# Shaping a nanobody against an ester cyclase

How does a binder grip a surface where greasy side chains, exposed backbone and acidic groups lie side by side? Nonpolar patches favor burial, while polar groups that lose their water need new partners. That was the problem at this site on an ester cyclase from Actinomycetes. All structures and binding effects here were predicted by computer, and none was measured.

The target: MTGVHDDLQVFGATDDERRIVETLYRAIGGELDLLDEVLAPDWEDIPSVPGQPSGPEGLKPHIEDFHACFADARVVLHDVVAASGRVAVRGELTGTHRGEFLGVSPTGRPSSIRIHEFHQIENGRIVRSWHLEDLHGWVRLMRA

The starting nanobody: EVQLVESGGGLVQAGGSLRLSCVASGIPLLGYGFAWYRQPPGNERDWVATITPSSTYYADSVKGRFTVSRDNAKNTLYLQMNSLEPEDTATYYCWDPGRLIWGQGTLVTVSS

Computed backbone of the complex, before any changes:
């Protein structure tokens, strides 16, 4: 594999910041109890669905929903950029499309959803995250 | 063209029941959460209920009385409202937080 899409680039992140963010994405990849280690109990998910509890308990069901639709789901990080406790990531949610997702019947194909996310870290925990997923792009690609 | 269209509102006596529907035109009801809000006359919109693939959430004022559900084959979101009270009088809207789209609303009036 050349360095086209698998080489993680890290700018400005401390070892702790990198570890915290990588642990978050392992949790999203299925190790849900790791959320309790890296998210603050009152962690704010931006955006969230209305009524979603703050903290790890609000996020766990959404991760489970994703894994019901995608076999071997995980996050691949491509960039980690940090300054003063703010950490931005560029990556993708990968997996095998096995459940109806966004109106698309299971295709059995490998797929990915590009993500851009920002995290605020305070006292060794993520207190707030802003997230954006290219869901429209995924639907268009998977229906092509 | 993308729209959320509510229906099923009307006049009902206190203690009665009503089921609201929200049909998504031009967009599928996806694996994302969808929500119901309501706007009482002269007031701001208040969150009522949310449904995701695995979870439902309810405002305290409606817990035990209202149930949100969905039928993906019909591309329709539902709000079943039981034990209605005059305080439930409002225009009810469905909301897609992923696309930031509101429906046009359906009026529910609960008389004593």
């Amino acid at each position: 594999m050349t360095g086209v899409h698998d080489d993680l680039q890290v700018f400005g992140a401390t070892d702790d910041e990198r570890r915290i963010v990588e642990t978050l994405y392992r949790a999203i990849g299925g190790e849900l109890d790791l959320l309790d280690e890296v998210l603050a109990p009152d962690w704010e998910d931006i955006p969230s669905v209305p009524g979603q509890p703050s903290g790890p308990e609000g996020l766990k069901p959404h991760i489970e929903d994703f894994h019901a639709c995608f076999a071997d789901a995980r996050v691949v990080l491509h960039d980690v950029v940090a300054a003063s406790g703010r950490v931005a990531v560029r990556g993708e949610l990968t997996g095998t499309h096995r459940g109806e997702f966004l109106g698309v019947s299971p295709t059995g194909r490998p797929s990915s959803i590009r993500i851009h996310e920002f995290h605020q870290i305070e006292n060794g925990r993520i207190v707030r995250s802003w997230h954006l997923e290219d869901l429209h792009g995924w639907v268009r690609l998977m229906r092509a | 063209e993308v729209q959320l269209v509510e229906s099923g509102g009307g006049l009902v006596q206190a203690g009665g029941s009503l089921r609201l529907s929200c049909v998504a035109s031009g967009i599928p009801l996806l694996g994302y959460g969808f929500a119901w809000y309501r706007q009482p006359p002269g007031n701001e919109r208040d969150w009522v209920a949310t449904i995701t693939p695995s979870s439902t959430y309810y405002a305290d004022s409606v817990k035990g009385r209202f149930t949100v559900s969905r039928d993906n084959a019909k591309n329709t979101l539902y709000l079943q409202m039981n034990s209605l009270e005059p305080e439930d009088t409002a225009t009810y809207y469905c909301w897609d937080p992923g696309r930031l789209i509101w429906g046009q609303g359906t009026l529910v009036t609960v008389s004593s």

Numbering runs sequentially along each chain, without an antibody scheme. Every swap was in the binder, and each round was compared with the parent sequence, the best design up to then.

## P53L/P97Y

Binder P53, in CDR2, rested against target D65, while P97, in CDR3, had no steady partner. With both swaps, predicted affinity increased, and the pair was kept. L53 stayed on D65, and Y97 lay across target S48, V49 and P50. Binder Y32 and W95 also gained contacts, although Y37 lost target P50. Covering that loop with a ring plausibly helped, but neither swap was tested alone.

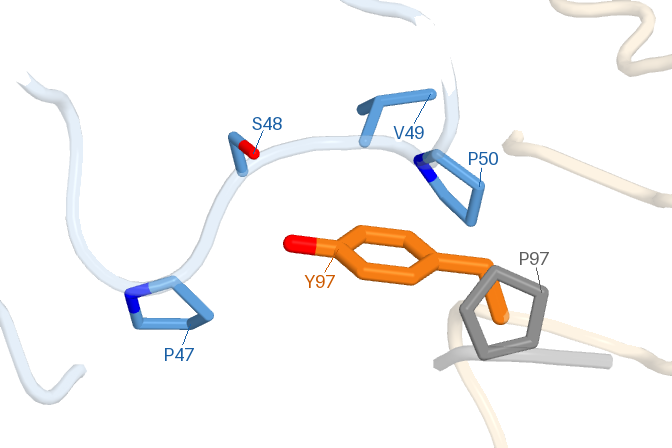
P97Y beside target P47 to P50, with the old binder laid onto the new pose: old side chain gray, new orange, target blue. Only one of the repeated predictions is pictured each time, with dashes for its possible hydrogen bonds; only those that persist from model to model count as bonds in the text.

## S55R

Binder S55, in CDR2, only grazed target P61. The modelled interaction stayed about the same, so the parent sequence stood. Arginine leaned on P61 and formed a salt bridge with target E64, but binder S54 lost its backbone hydrogen bond to target D65, perhaps cancelling the gain.

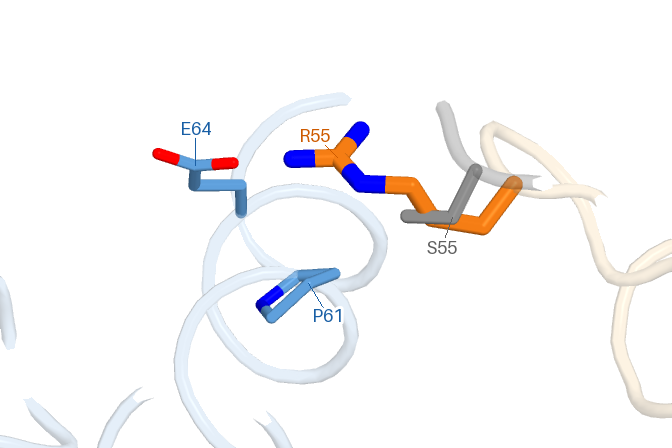
S55R with target P61 and E64.

## I27L/T52D

In CDR1, I27 brushed target G103 and R143; in CDR2, T52 hydrogen-bonded to target D65. Predicted affinity fell sharply. L27 had no steady contact, and D52 bonded to target H62 instead. Placing a carboxylate near D65 may have been costly, though I27L could share the blame.

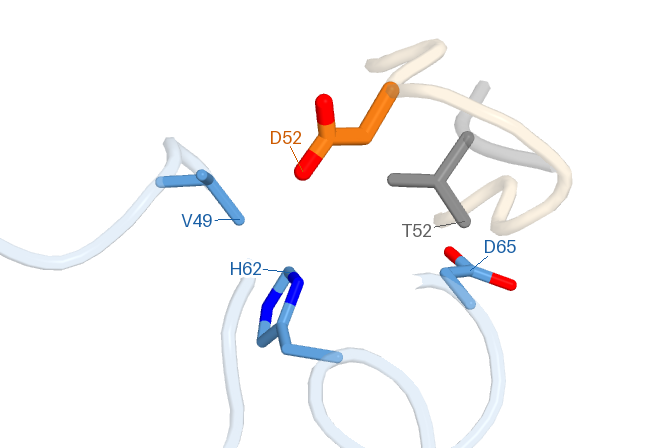
T52D with target V49, H62 and D65.

## L30F/T50V/G98L

Binder L30 touched target E100 and L102, T50 hydrogen-bonded to the backbone of target P50, and G98 had no regular partner. This variant was much less likely to bind, by the model. L98 reached target L102 and L135, but F30 kept only E100, and V50 traded the hydrogen bond for nonpolar contact. The missing hydroxyl was one possible cause.

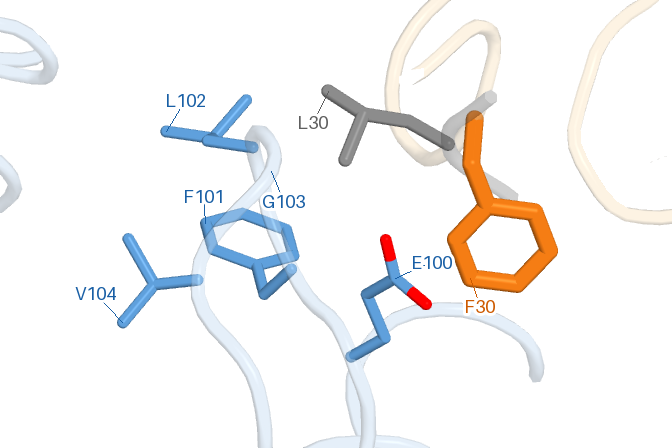
L30F with target E100 to V104.

## T50S

Here only T50, the CDR2 residue bonded to target P50, changed. The modelled interaction got weaker. Serine kept the bond and touched target V49, yet binder Y32 lost target F101 and W95 lost P50. Threonine's methyl group may therefore help seat the binder.

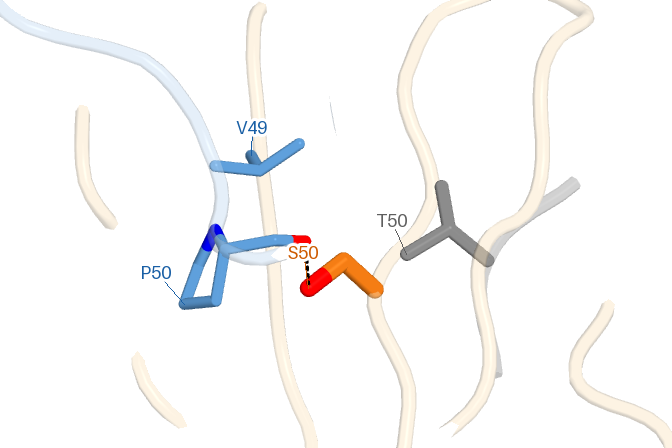
T50S with target V49 and P50.

## L53Y/S54A

Binder L53 sat against target D65, which S54 hydrogen-bonded through both backbone and side chain. The pair was predicted to diminish binding greatly. Y53 still touched D65, but A54 retained only the backbone bond. Losing a donor to the carboxylate probably hurt, though tyrosine's bulk might have too.

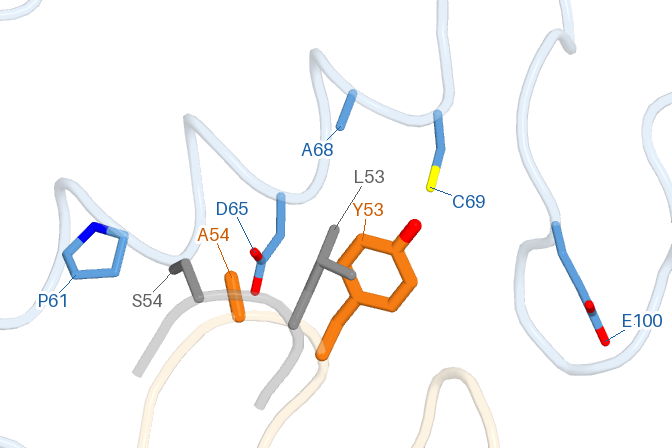
L53Y/S54A with target P61, D65, A68, C69 and E100.

## Y32F/Y57T

Binder Y32 covered target F101, L102 and L135, while Y57, in CDR2, spanned V49, G51, Q52, P53 and H62. Predicted affinity dropped steeply. No reliable complex emerged, so there were no new contacts to interpret. Removing the broad ring at 57 was the more drastic chemical change.

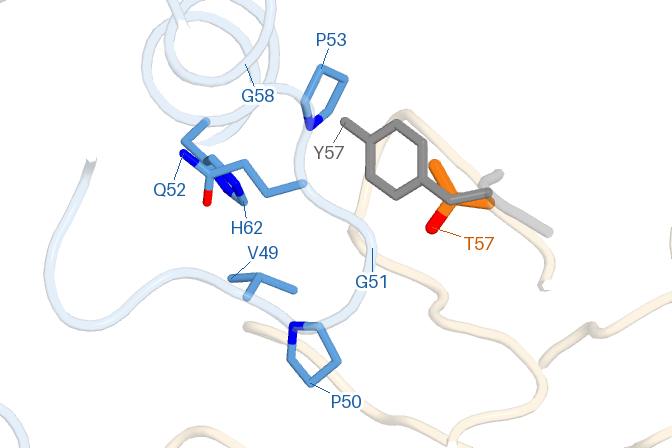
Y57T with target V49 to P53, G58 and H62.

## Y32T/S54Y/S55D

These swaps replaced Y32 on the target's hydrophobic patch, S54 on target D65, and S55 near target P61. The model made binding far less likely. It could not place the binder with confidence, leaving several suspects: a lost ring, a displaced serine hydroxyl, and an acid added near target E64 and D65.

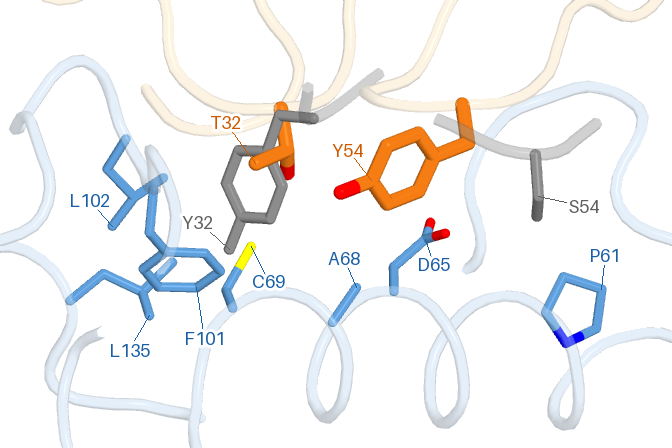
S54Y and Y32T with target P61, D65, A68, C69, F101, L102 and L135.

## P28S/L30A/S55R

In CDR1, P28 touched target E100, and L30 touched E100 and L102; S55 still skimmed target P61. The combination was predicted to boost binding and became the parent sequence. S28 hydrogen-bonded to E100 and met target G103, A30 stayed on E100, and R55 lay on P61 without a salt bridge. Since S55R alone had been neutral, the CDR1 swaps probably contributed, perhaps by fitting this loop more closely.

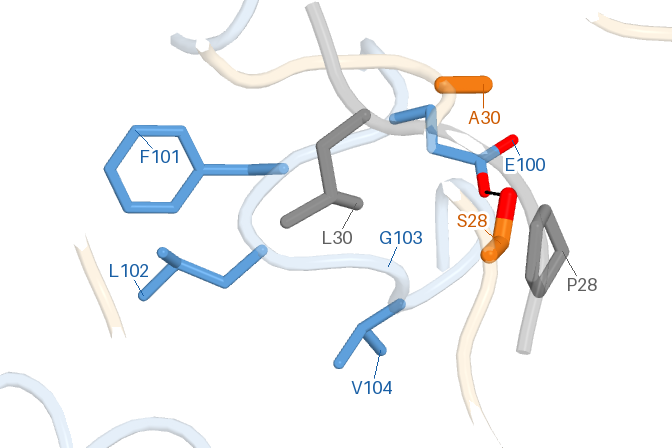
L30A and P28S with target E100 to V104.

## G31K/S54P

Binder G31 lightly touched target E100, F101 and L102, and S54 hydrogen-bonded to target D65. The modelled interaction became much weaker. K31 reached target G103 but brought its positive charge near target R143, while P54 touched D65 with no donor to offer. Either mismatch could have been responsible.

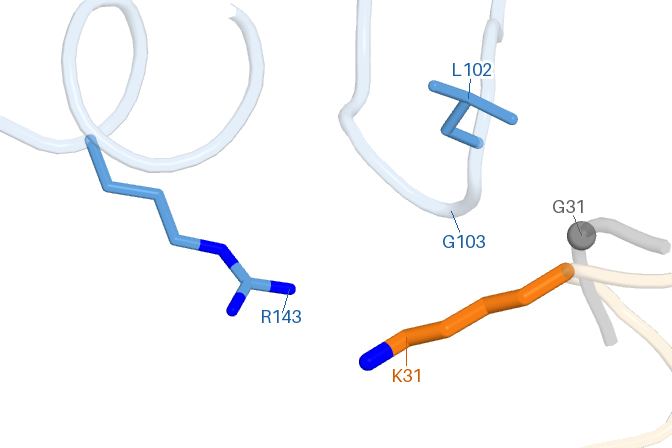
G31K with target L102, G103 and R143, the old binder laid onto the new pose.

## G31Y

The same CDR1 glycine, beside target E100 to L102, was swapped alone. Predicted affinity decreased. Y31 settled on target L102, but binder Y32 lost that contact, and others shifted across the interface. As with lysine, a large side chain may have crowded a spot suited to glycine.

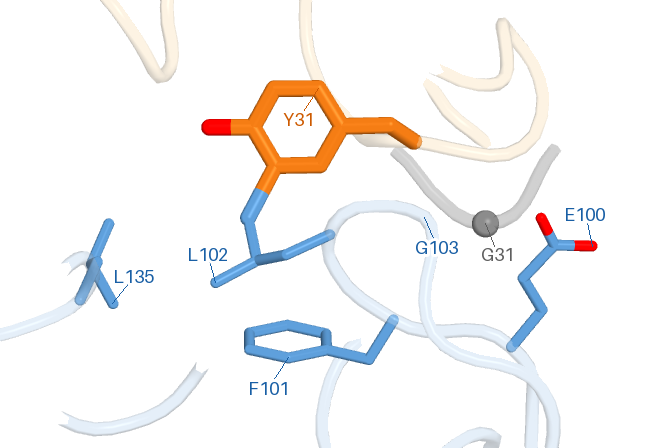
G31Y with target E100 to G103 and L135.

## Y57K

Binder Y57 lay over target G51, Q52, P53 and H62. Lysine was predicted to diminish binding severely. No dependable pose was found, suggesting that a flexible, charged chain could not replace a flat ring against this loop.

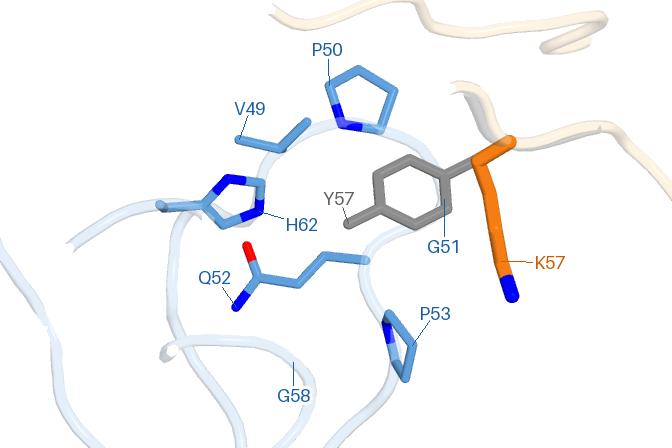
Y57K with target V49 to P53, G58 and H62, the variant laid onto the earlier pose.

## T52S/S54D/Y57P

In CDR2, T52 brushed target V49, H62 and D65, S54 bonded to D65, and Y57 covered the loop around target G51. Together the swaps left the nanobody far less likely to bind, by the model. The pose was uncertain, but losing the ring and setting an acid against D65 were both plausible liabilities.

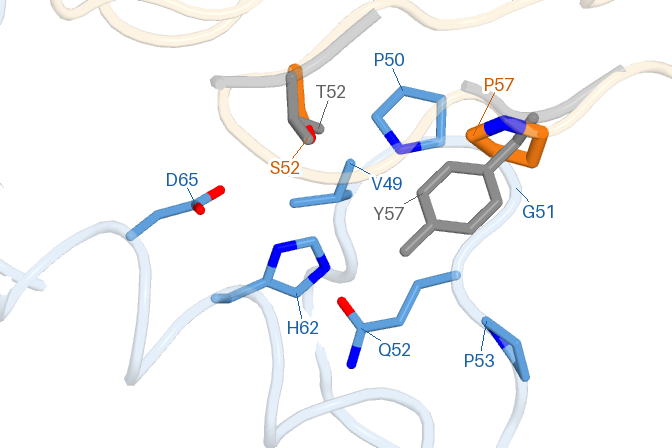
Y57P and T52S with target V49 to P53, H62 and D65, the variant laid onto the earlier pose.

## G33Y

Binder G33, in CDR1, had no lasting target contact. Predicted affinity rose, and the swap was carried forward. Y33 nestled against target V49, H62 and D65, hydrogen-bonding to the latter two. Binder Y32 gained target L135, while Y57 gave up Q52 and H62. Tyrosine apparently suited this mixed surface by offering both a ring and a polar tip.

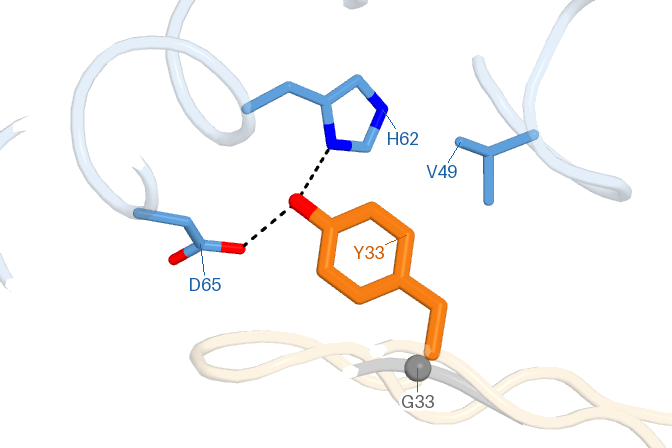
G33Y with target V49, H62 and D65.

## Y57F

Binder Y57 now rested on target G51. With phenylalanine, the modelled interaction weakened. F57 hardly reached G51, and gains elsewhere, including a salt bridge from binder R55 to target E64, did not compensate. The hydroxyl seemed to matter, although no hydrogen bond explained why.

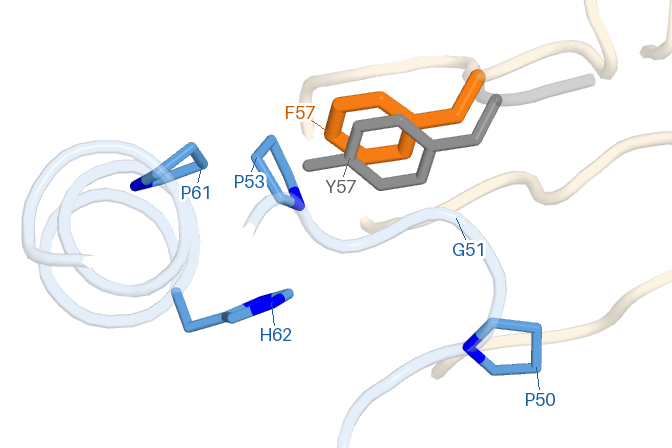
Y57F with target P50, G51, P53, P61 and H62.

## A30S/Y32A/G98V

Binder A30 touched target E100 and made a backbone hydrogen bond with G103. Y32 covered target F101, L102 and L135, the last two of which G98 grazed. Predicted affinity was essentially unchanged, and the parent sequence stayed. S30 lost the backbone bond and A32 left the patch, but V98 moved onto L102 and L135, possibly making up for the tyrosine.

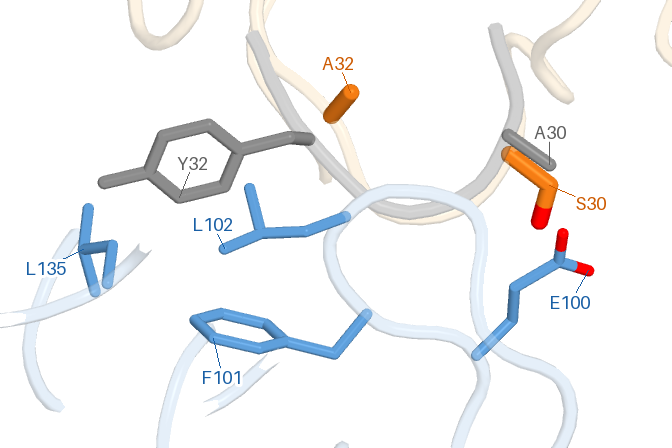
A30S and Y32A with target E100, F101, L102 and L135.

## What this target wants

The best design carried P28S/L30A/G33Y/P53L/S55R/P97Y. It had a confidently modelled interface and was predicted to bind far better than the start.

Its sequence: EVQLVESGGGLVQAGGSLRLSCVASGISLAGYYFAWYRQPPGNERDWVATITLSRTYYADSVKGRFTVSRDNAKNTLYLQMNSLEPEDTATYYCWDYGRLIWGQGTLVTVSS

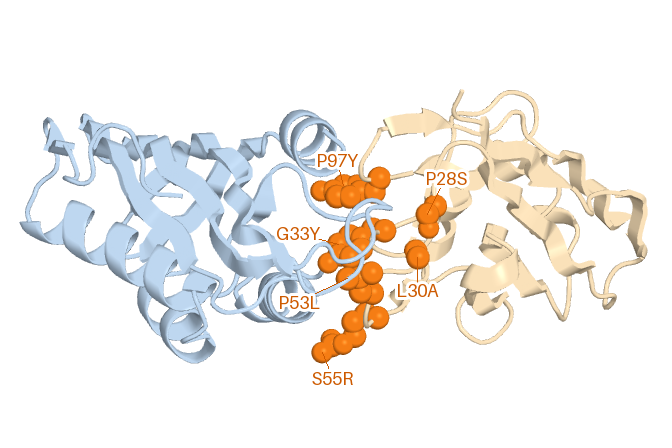
The final complex, with the target pale blue, the binder pale orange and the changed side chains as orange spheres.

The predictions favor aromatic cover for the target's V49 to G51 loop, from binder W47, Y57, W95 and Y97, with T50 bonding to its backbone. On the helix, they favor neutral hydrogen-bonding groups: binder Y33 for target H62 and D65, and S54 for D65. Beside target E100 to G103, they favor small residues at binder 28, 30 and 31, which allow backbone pairing. Target L102 and L135 appear to want hydrophobic cover, supplied by binder Y32 or possibly from position 98.

The predictions argue against replacing binder Y57, trimming T50 or putting bulk at 31. Less certainly, since those swaps came in groups, they disfavor losing binder S54, adding acids near target D65 and adding positive charge near target R143. A salt bridge to target E64 never accompanied a predicted gain.